Designing a nanobody against a Streptomyces metalloprotease

Our target is a matrixin family metalloprotease from an unclassified Streptomyces, or possibly one domain of it. The site we are looking at spans strands, loops and parts of helices, with aromatic and aliphatic side chains lying among charged ones.

Here is the target: MYDDARRHAIAAWSGRGLRKIRFPEDDAARIADLEWADVNRTDGEWRNVGGAWIGLPGTDTLALNSAYVGRGKKHGNKADRRQIAAHELGHALGFCHKDPARGGPTLMAPRLRDGAANGWPTARDRRNYKALWG

And here is the starting nanobody: EVQLVESGGGLVQAGGSLRLSCAASGFTISGYTLTWYRQAPGKEREWVAAIDSFDFIKYADSVKGRFTISRDNSKNTVYLQMNSLKPEDTAVYYCNVERRSIYRPDENYWGQGTQVTVSS

A model of the two together, with the target as the first chain:
Amino acid sequence: MYDDARRHAIAAWSGRGLRKIRFPEDDAARIADLEWADVNRTDGEWRNVGGAWIGLPGTDTLALNSAYVGRGKKHGNKADRRQIAAHELGHALGFCHKDPARGGPTLMAPRLRDGAANGWPTARDRRNYKALWG
Amino acid sequence: EVQLVESGGGLVQAGGSLRLSCAASGFTISGYTLTWYRQAPGKEREWVAAIDSFDFIKYADSVKGRFTISRDNSKNTVYLQMNSLKPEDTAVYYCNVERRSIYRPDENYWGQGTQVTVSS
Repeated sequence: MYDDARRHAIAAWSGRGLRKIRFPEDDAARIADLEWADVNRTDGEWRNVGGAWIGLPGTDTLALNSAYVGRGKKHGNKADRRQIAAHELGHALGFCHKDPARGGPTLMAPRLRDGAANGWPTARDRRNYKALWG
Repeated sequence: EVQLVESGGGLVQAGGSLRLSCAASGFTISGYTLTWYRQAPGKEREWVAAIDSFDFIKYADSVKGRFTISRDNSKNTVYLQMNSLKPEDTAVYYCNVERRSIYRPDENYWGQGTQVTVSS
């Protein structure tokens, strides 16, 4: 359903010197398979969650939640969807939340409004990528 | 202090069933990924079933359709229902709790293990 946001997230973490991790289109080698899911939930752990990374053995699943990013929802615009998808893929790459007030702009800010609104890795994100992946 | 205590292992005939329990204390399991692993003699430890905090579930191919993972947050316990058991399911089964925290450092805890032996 959210193909634009998914393509953006892959592009965001695949360019501008970010070439250590490849994102398979089908059966390419990686530590874990990457899967995308669409959900529409407001209950339990989904409350106020626009997207989520679900890290299970052998598979990372990135979910976009139509309850908050669907058509007509507060975050149901292209830019917010892109930013959320790229943020969640950052978790699959091993990045925790980071505080932009303590180290500068980052896609990995806990709240959407505090993150990189254009949905692209910042200089901080690129440094963290290099530190983790080489 | 975090503790994980597995129970429910034992000896069972092929085709039989066992239900493993992993009771947690010192933390609330609702925010964690819970994984059952097993290790047979002379083999590496392998995962068999996992459930995350959003209730997404995954099974290893070797146990799909026979094993069911579940959790009961009110009892702070995760379960593995093992049906149609085969001799190759013989192993020590371990409960693992992992928090891949989006807010704090990863946490990784293991239980002591419980032996499952399936006789032919």

All the structures and binding effects we discuss come from a predictive model, and none from an experiment. Residues are numbered sequentially along each chain, without an antibody numbering scheme. Each candidate makes substitutions in the parent, meaning the best nanobody so far.

At the start, the binder's CDR2 loop lays F54 against target E45, W46 and A52, and F56 against target W46 and I54. Binder W47 and A50 touch target P57, while binder K58 hydrogen-bonds to target T59 and the P57 backbone. CDR3 reaches target W53, H91 and H97.

Candidate 1. We begin with F to I at position 56, which is predicted to be harmful. The parent's ring rests on target W46 and I54, and with isoleucine the model cannot place the binder reliably. Isoleucine is still hydrophobic, so a broad, flat side chain may be what this patch needs.

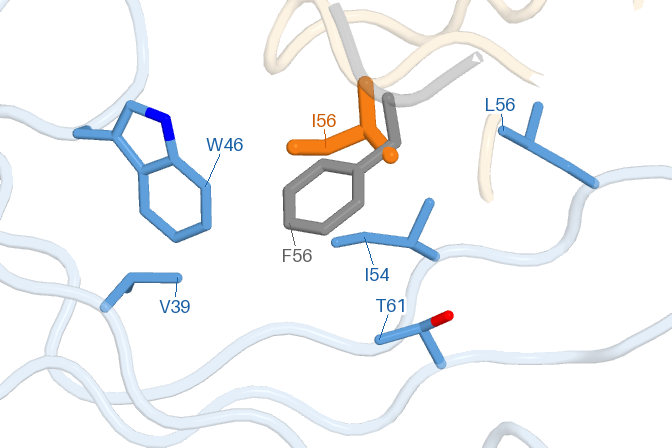
F to I at position 56, with the old side chain in gray, the new one in orange, and target residues including W46 and I54 in blue. These views use one predicted model apiece and draw its polar contacts as dashes; a bond that most other predictions lack is treated as absent in the text.

Candidate 2. Now take F to Y at position 54, R to Q at 100, S to L at 101 and Y to L at 103. The predicted effect is strongly negative. No dependable arrangement emerges, and the substitutions disturb both the CDR2 contact with target W46 and the CDR3 contacts with target W53 and H97, so we cannot single one out.

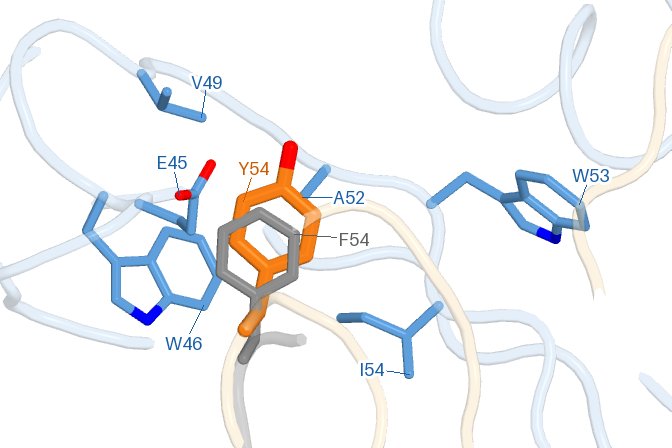
F to Y at position 54, beside target E45, W46 and A52.

Candidate 3. Combining I to L at position 51, F to E at 54 and I to F at 102 is predicted to be very harmful. In the parent, I51 only grazes target L56, while I102 lies against target H91 and H97. The new contacts are uncertain, though putting a carboxylate near target E45 could plausibly cause repulsion.

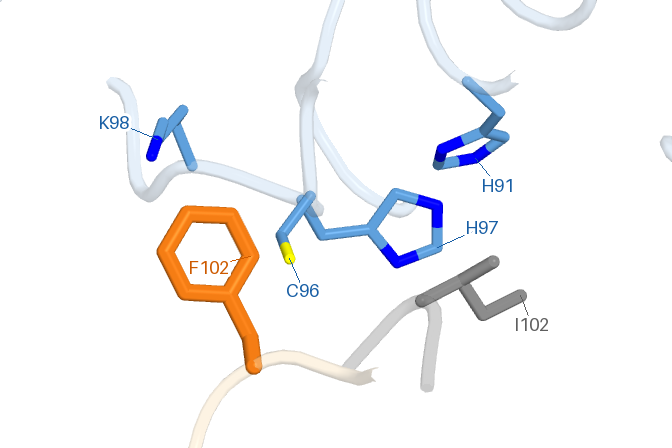
I to F at position 102, overlaid on the parent's pose near target H91 and H97.

Candidate 4. With F to R at position 54, E to D at 98, I to Y at 102 and Y to D at 103, the predicted effect is strongly negative. Binder E98 has no consistent target contact in the parent, but the other three do. Trading two contacting rings for charges may cost packing, although the modelled complex is too uncertain to show it.

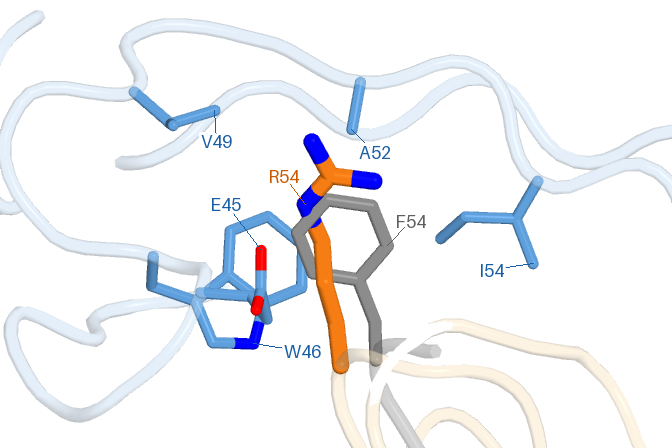
F to R at position 54, among target E45, W46, V49 and A52.

Candidate 5. Next come F to H at position 54, I to Y at 102 and Y to D at 103, together predicted to be harmful. Histidine offers target W46 a smaller, more polar ring, and both binder residues that touch target H97 change too. Either could explain why the binder finds no convincing placement.

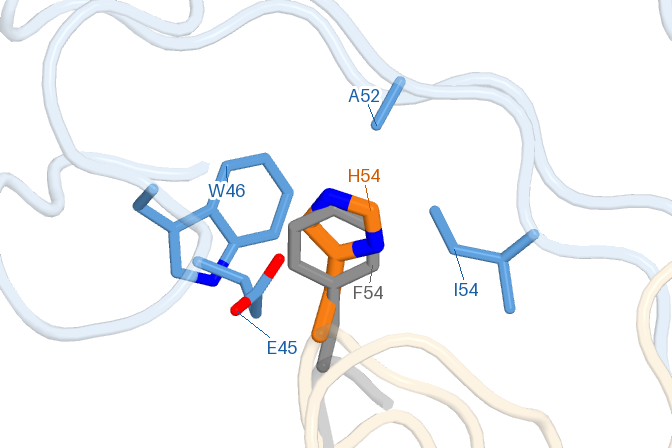
F to H at position 54, with target E45, W46, A52 and I54.

Candidate 6. For F to K at position 54, F to I at 56 and I to R at 102, we get a large negative predicted effect. Both rings that meet target W46 are gone, and the docking is unreliable. The substitution at 56 is unfavorable by itself, but we cannot separate what the others add.

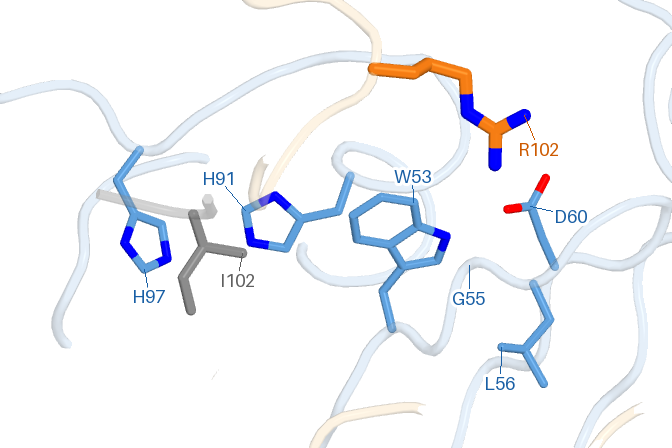
I to R at position 102, overlaid on the parent's pose near target W53, H91 and H97.

Candidate 7. Within CDR3, R to S at position 100, S to N at 101 and I to L at 102 are predicted to be harmful. The model offers no trustworthy pose, even with CDR2 intact. One possibility is that serine is too short to replace arginine against target W53.

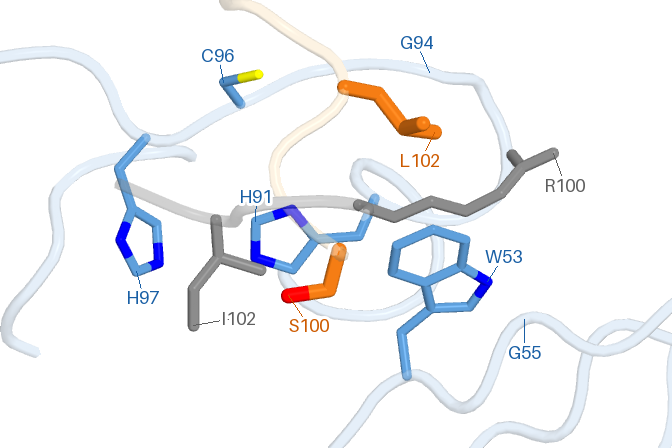
I to L at position 102 and R to S at 100, overlaid on the parent's pose with target W53, H91 and H97.

Candidate 8. What about F to V at position 54 alone? It is predicted to be very harmful. The parent's ring spans target E45, W46 and A52, whereas valine leaves the binder without a well-defined position. This isolates position 54, and suggests that a short, branched side chain cannot cover that surface.

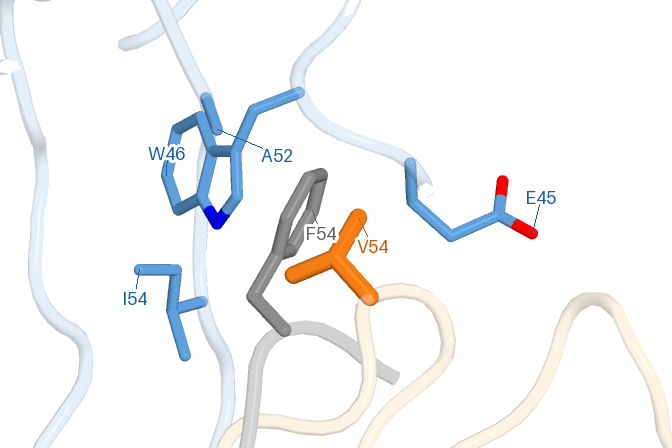
F to V at position 54, facing target E45, W46 and A52.

Candidate 9. The substitution F to A at position 56 has a negative predicted effect. We have no reliable new contacts to inspect, but a methyl group is unlikely to bridge target W46 and I54 as the ring does. That reading agrees with the isoleucine result.

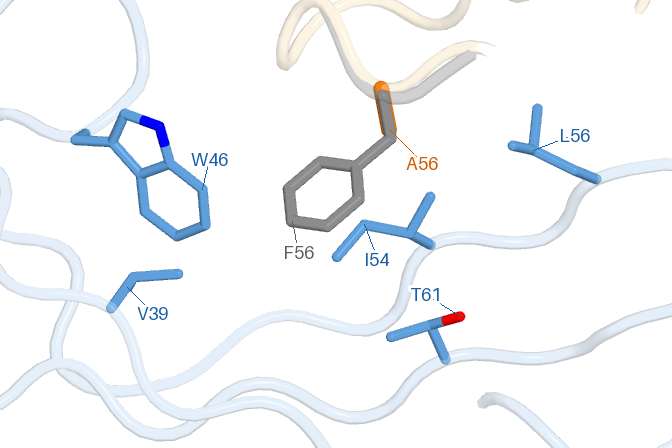
F to A at position 56, overlaid on the parent's pose beside target W46 and I54.

Candidate 10. The substitution S to R at position 53 is predicted to be helpful. Serine hardly reaches target E45, while the long, positively charged arginine forms a salt bridge with it. Binder F54 also gains contact with target I54, so the charge pair may help seat the neighboring ring. This becomes the parent.

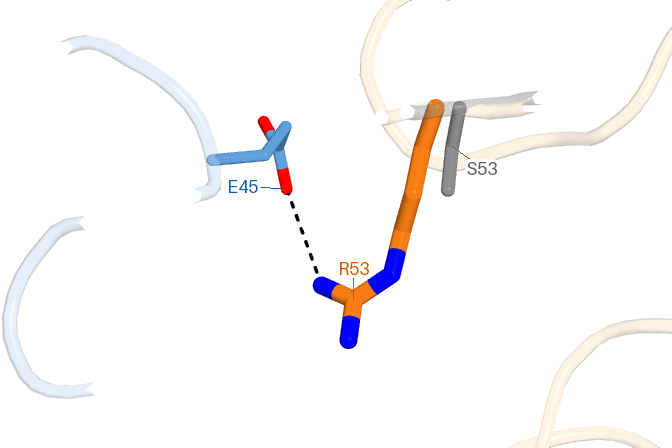
S to R at position 53, next to target E45.

Candidate 11. Here we have A to W at position 50, F to W at 54, I to W at 102 and P to M at 105, and the predicted effect is strongly negative. All four positions touch the target in the parent, including A50 at target P57 and P105 at target C96. Larger side chains may crowd the interface, but without a credible pose that remains a guess.

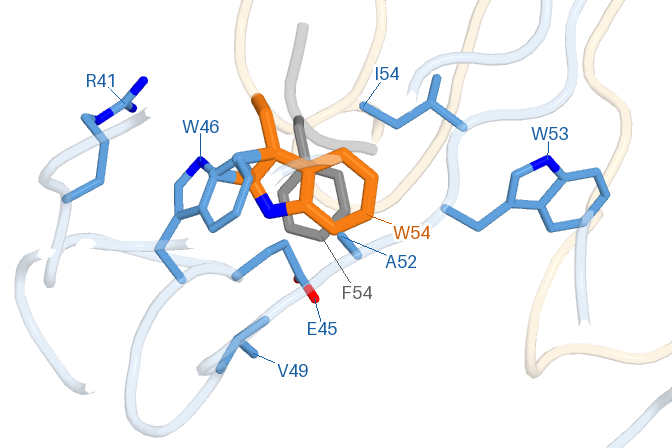
F to W at position 54, with target E45, W46, A52 and I54.

Candidate 12. Together, T to L at position 33, F to W at 56 and S to E at 101 are predicted to be helpful. Binder position 33 stays at the fringe. Binder W56 keeps a ring on target I54 and touches target T61 in place of W46. Binder E101, where serine had no stable contact, lies against target W53 and H91 and makes a backbone hydrogen bond with target H97. Nearby, binder I102 gives up target W53 and H91, and binder Y103 replaces P105 against target C96. We cannot divide the credit, and all three substitutions carry forward.

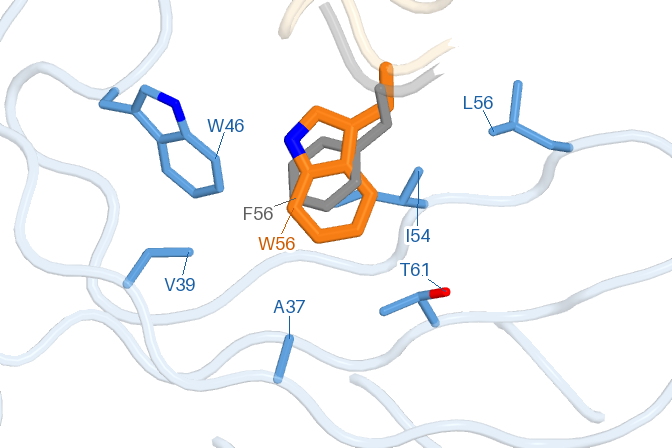
F to W at position 56, near target W46, I54 and T61.

Candidate 13. On its own, I to K at position 102 is predicted to be harmless, leaving things about level. Either side chain only brushes target C96 and H97, which may explain the tolerance. Elsewhere, binder W56 gains target A37, while binder R100 loses a hydrogen bond to target G55 and binder Y103 leaves target C96. We keep the parent.

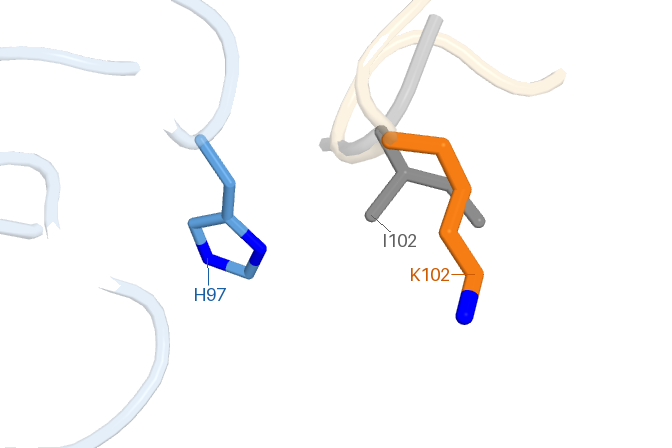
I to K at position 102, beside target H97.

Candidate 14. Consider S to R at position 30, D to E at 52, I to K at 102 and Y to D at 103. The predicted effect is positive. Binder R30 turns a glancing contact with target E45 into a salt bridge, and binder E52 reaches target L56 as well as I54. Binder K102 now touches target L132, and both K102 and D103 make backbone hydrogen bonds with target G94. Where tyrosine simply rested on target C96, D103 hydrogen-bonds to that residue's backbone, contacts target F95 and forms a salt bridge with target K98.

In exchange, binder E101 moves from target H91 and H97 to F95 and C96, and binder F54 loses target I54. CDR3 appears to settle differently along this loop. Context probably matters, since K102 alone is neutral and D103 also appears in unfavorable candidates 4 and 5. All four substitutions enter the new parent.

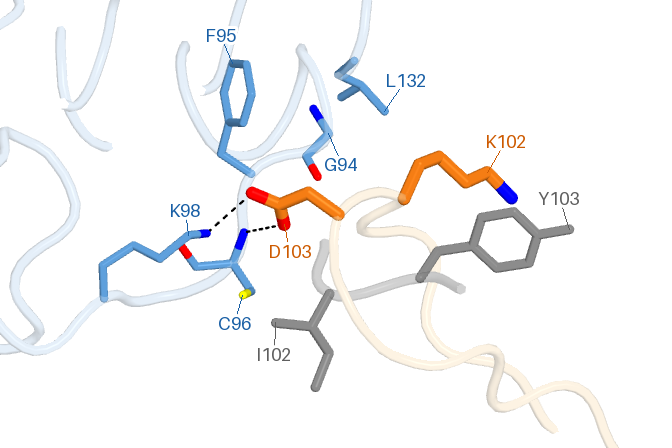
Y to D at position 103 and I to K at 102, with the earlier binder overlaid on the new pose near target G94, K98 and L132.

Candidate 15. We turn to E to V at position 52, W to F at 56, R to D at 100 and R to H at 104, a set predicted to be very harmful. The parent's R100 lies on target W53 and G55, hydrogen-bonds to the target's L56 backbone and pairs with target D60. Aspartate keeps only a faint touch on W53 and may be repelled by D60. But binder V52 also loses target I54, H104 loses target C96, and R30 loses target E45, while F56 trades target T61 for W46. The charge reversal is therefore only one suspect, and the parent stays.

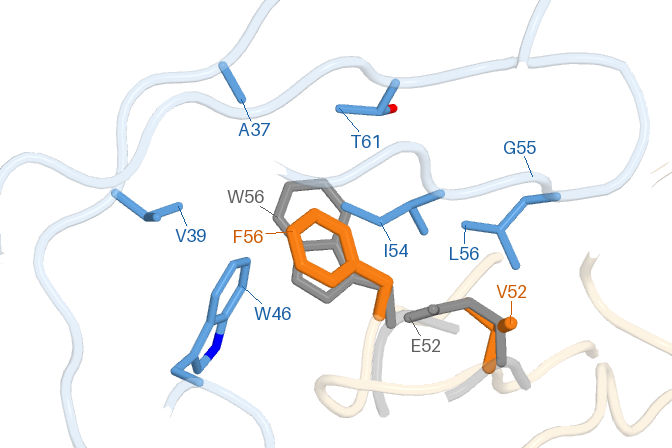
W to F at position 56 and E to V at 52, with target W46, I54, L56 and T61.

Our best design is candidate 14, which also carries the substitutions from candidates 10 and 12. It is predicted to be far better than the start, with moderate confidence in the modelled interface.

Here is its sequence: EVQLVESGGGLVQAGGSLRLSCAASGFTIRGYLLTWYRQAPGKEREWVAAIERFDWIKYADSVKGRFTISRDNSKNTVYLQMNSLKPEDTAVYYCNVERREKDRPDENYWGQGTQVTVSS

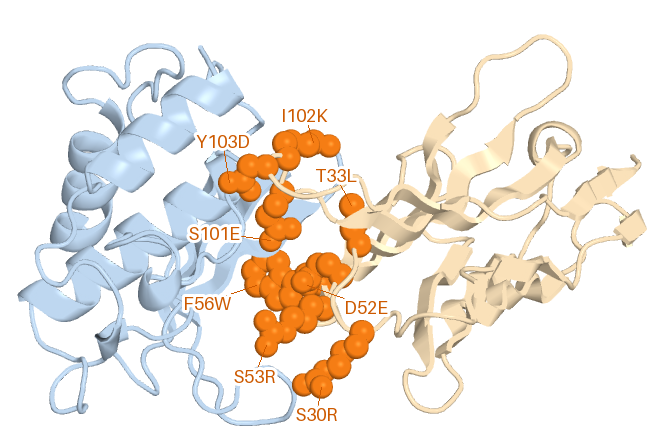
The whole final complex, with the target in pale blue, the binder in pale orange, and side chains that differ from the start as orange spheres.

So what does this target want? The predictions favor an aromatic core in CDR2: phenylalanine at 54 against target E45, W46, V49 and A52, and tryptophan or phenylalanine at 56 against target I54. Around it they favor complementary charges, most clearly arginine at 53 for target E45. Arginine at 30 for target E45, arginine at 100 for target D60 and aspartate at 103 for target K98 fit that pattern, though none is tested alone. The favored model also runs the CDR3 backbone along target G94 to C96 and keeps binder W47, A50 and K58 around target P57.

The predictions argue against small or aliphatic side chains at 54 and 56, and every candidate that replaces F54 fares worse. On the weaker evidence of combined substitutions, they also discourage removing R100 or adding several bulky residues at once.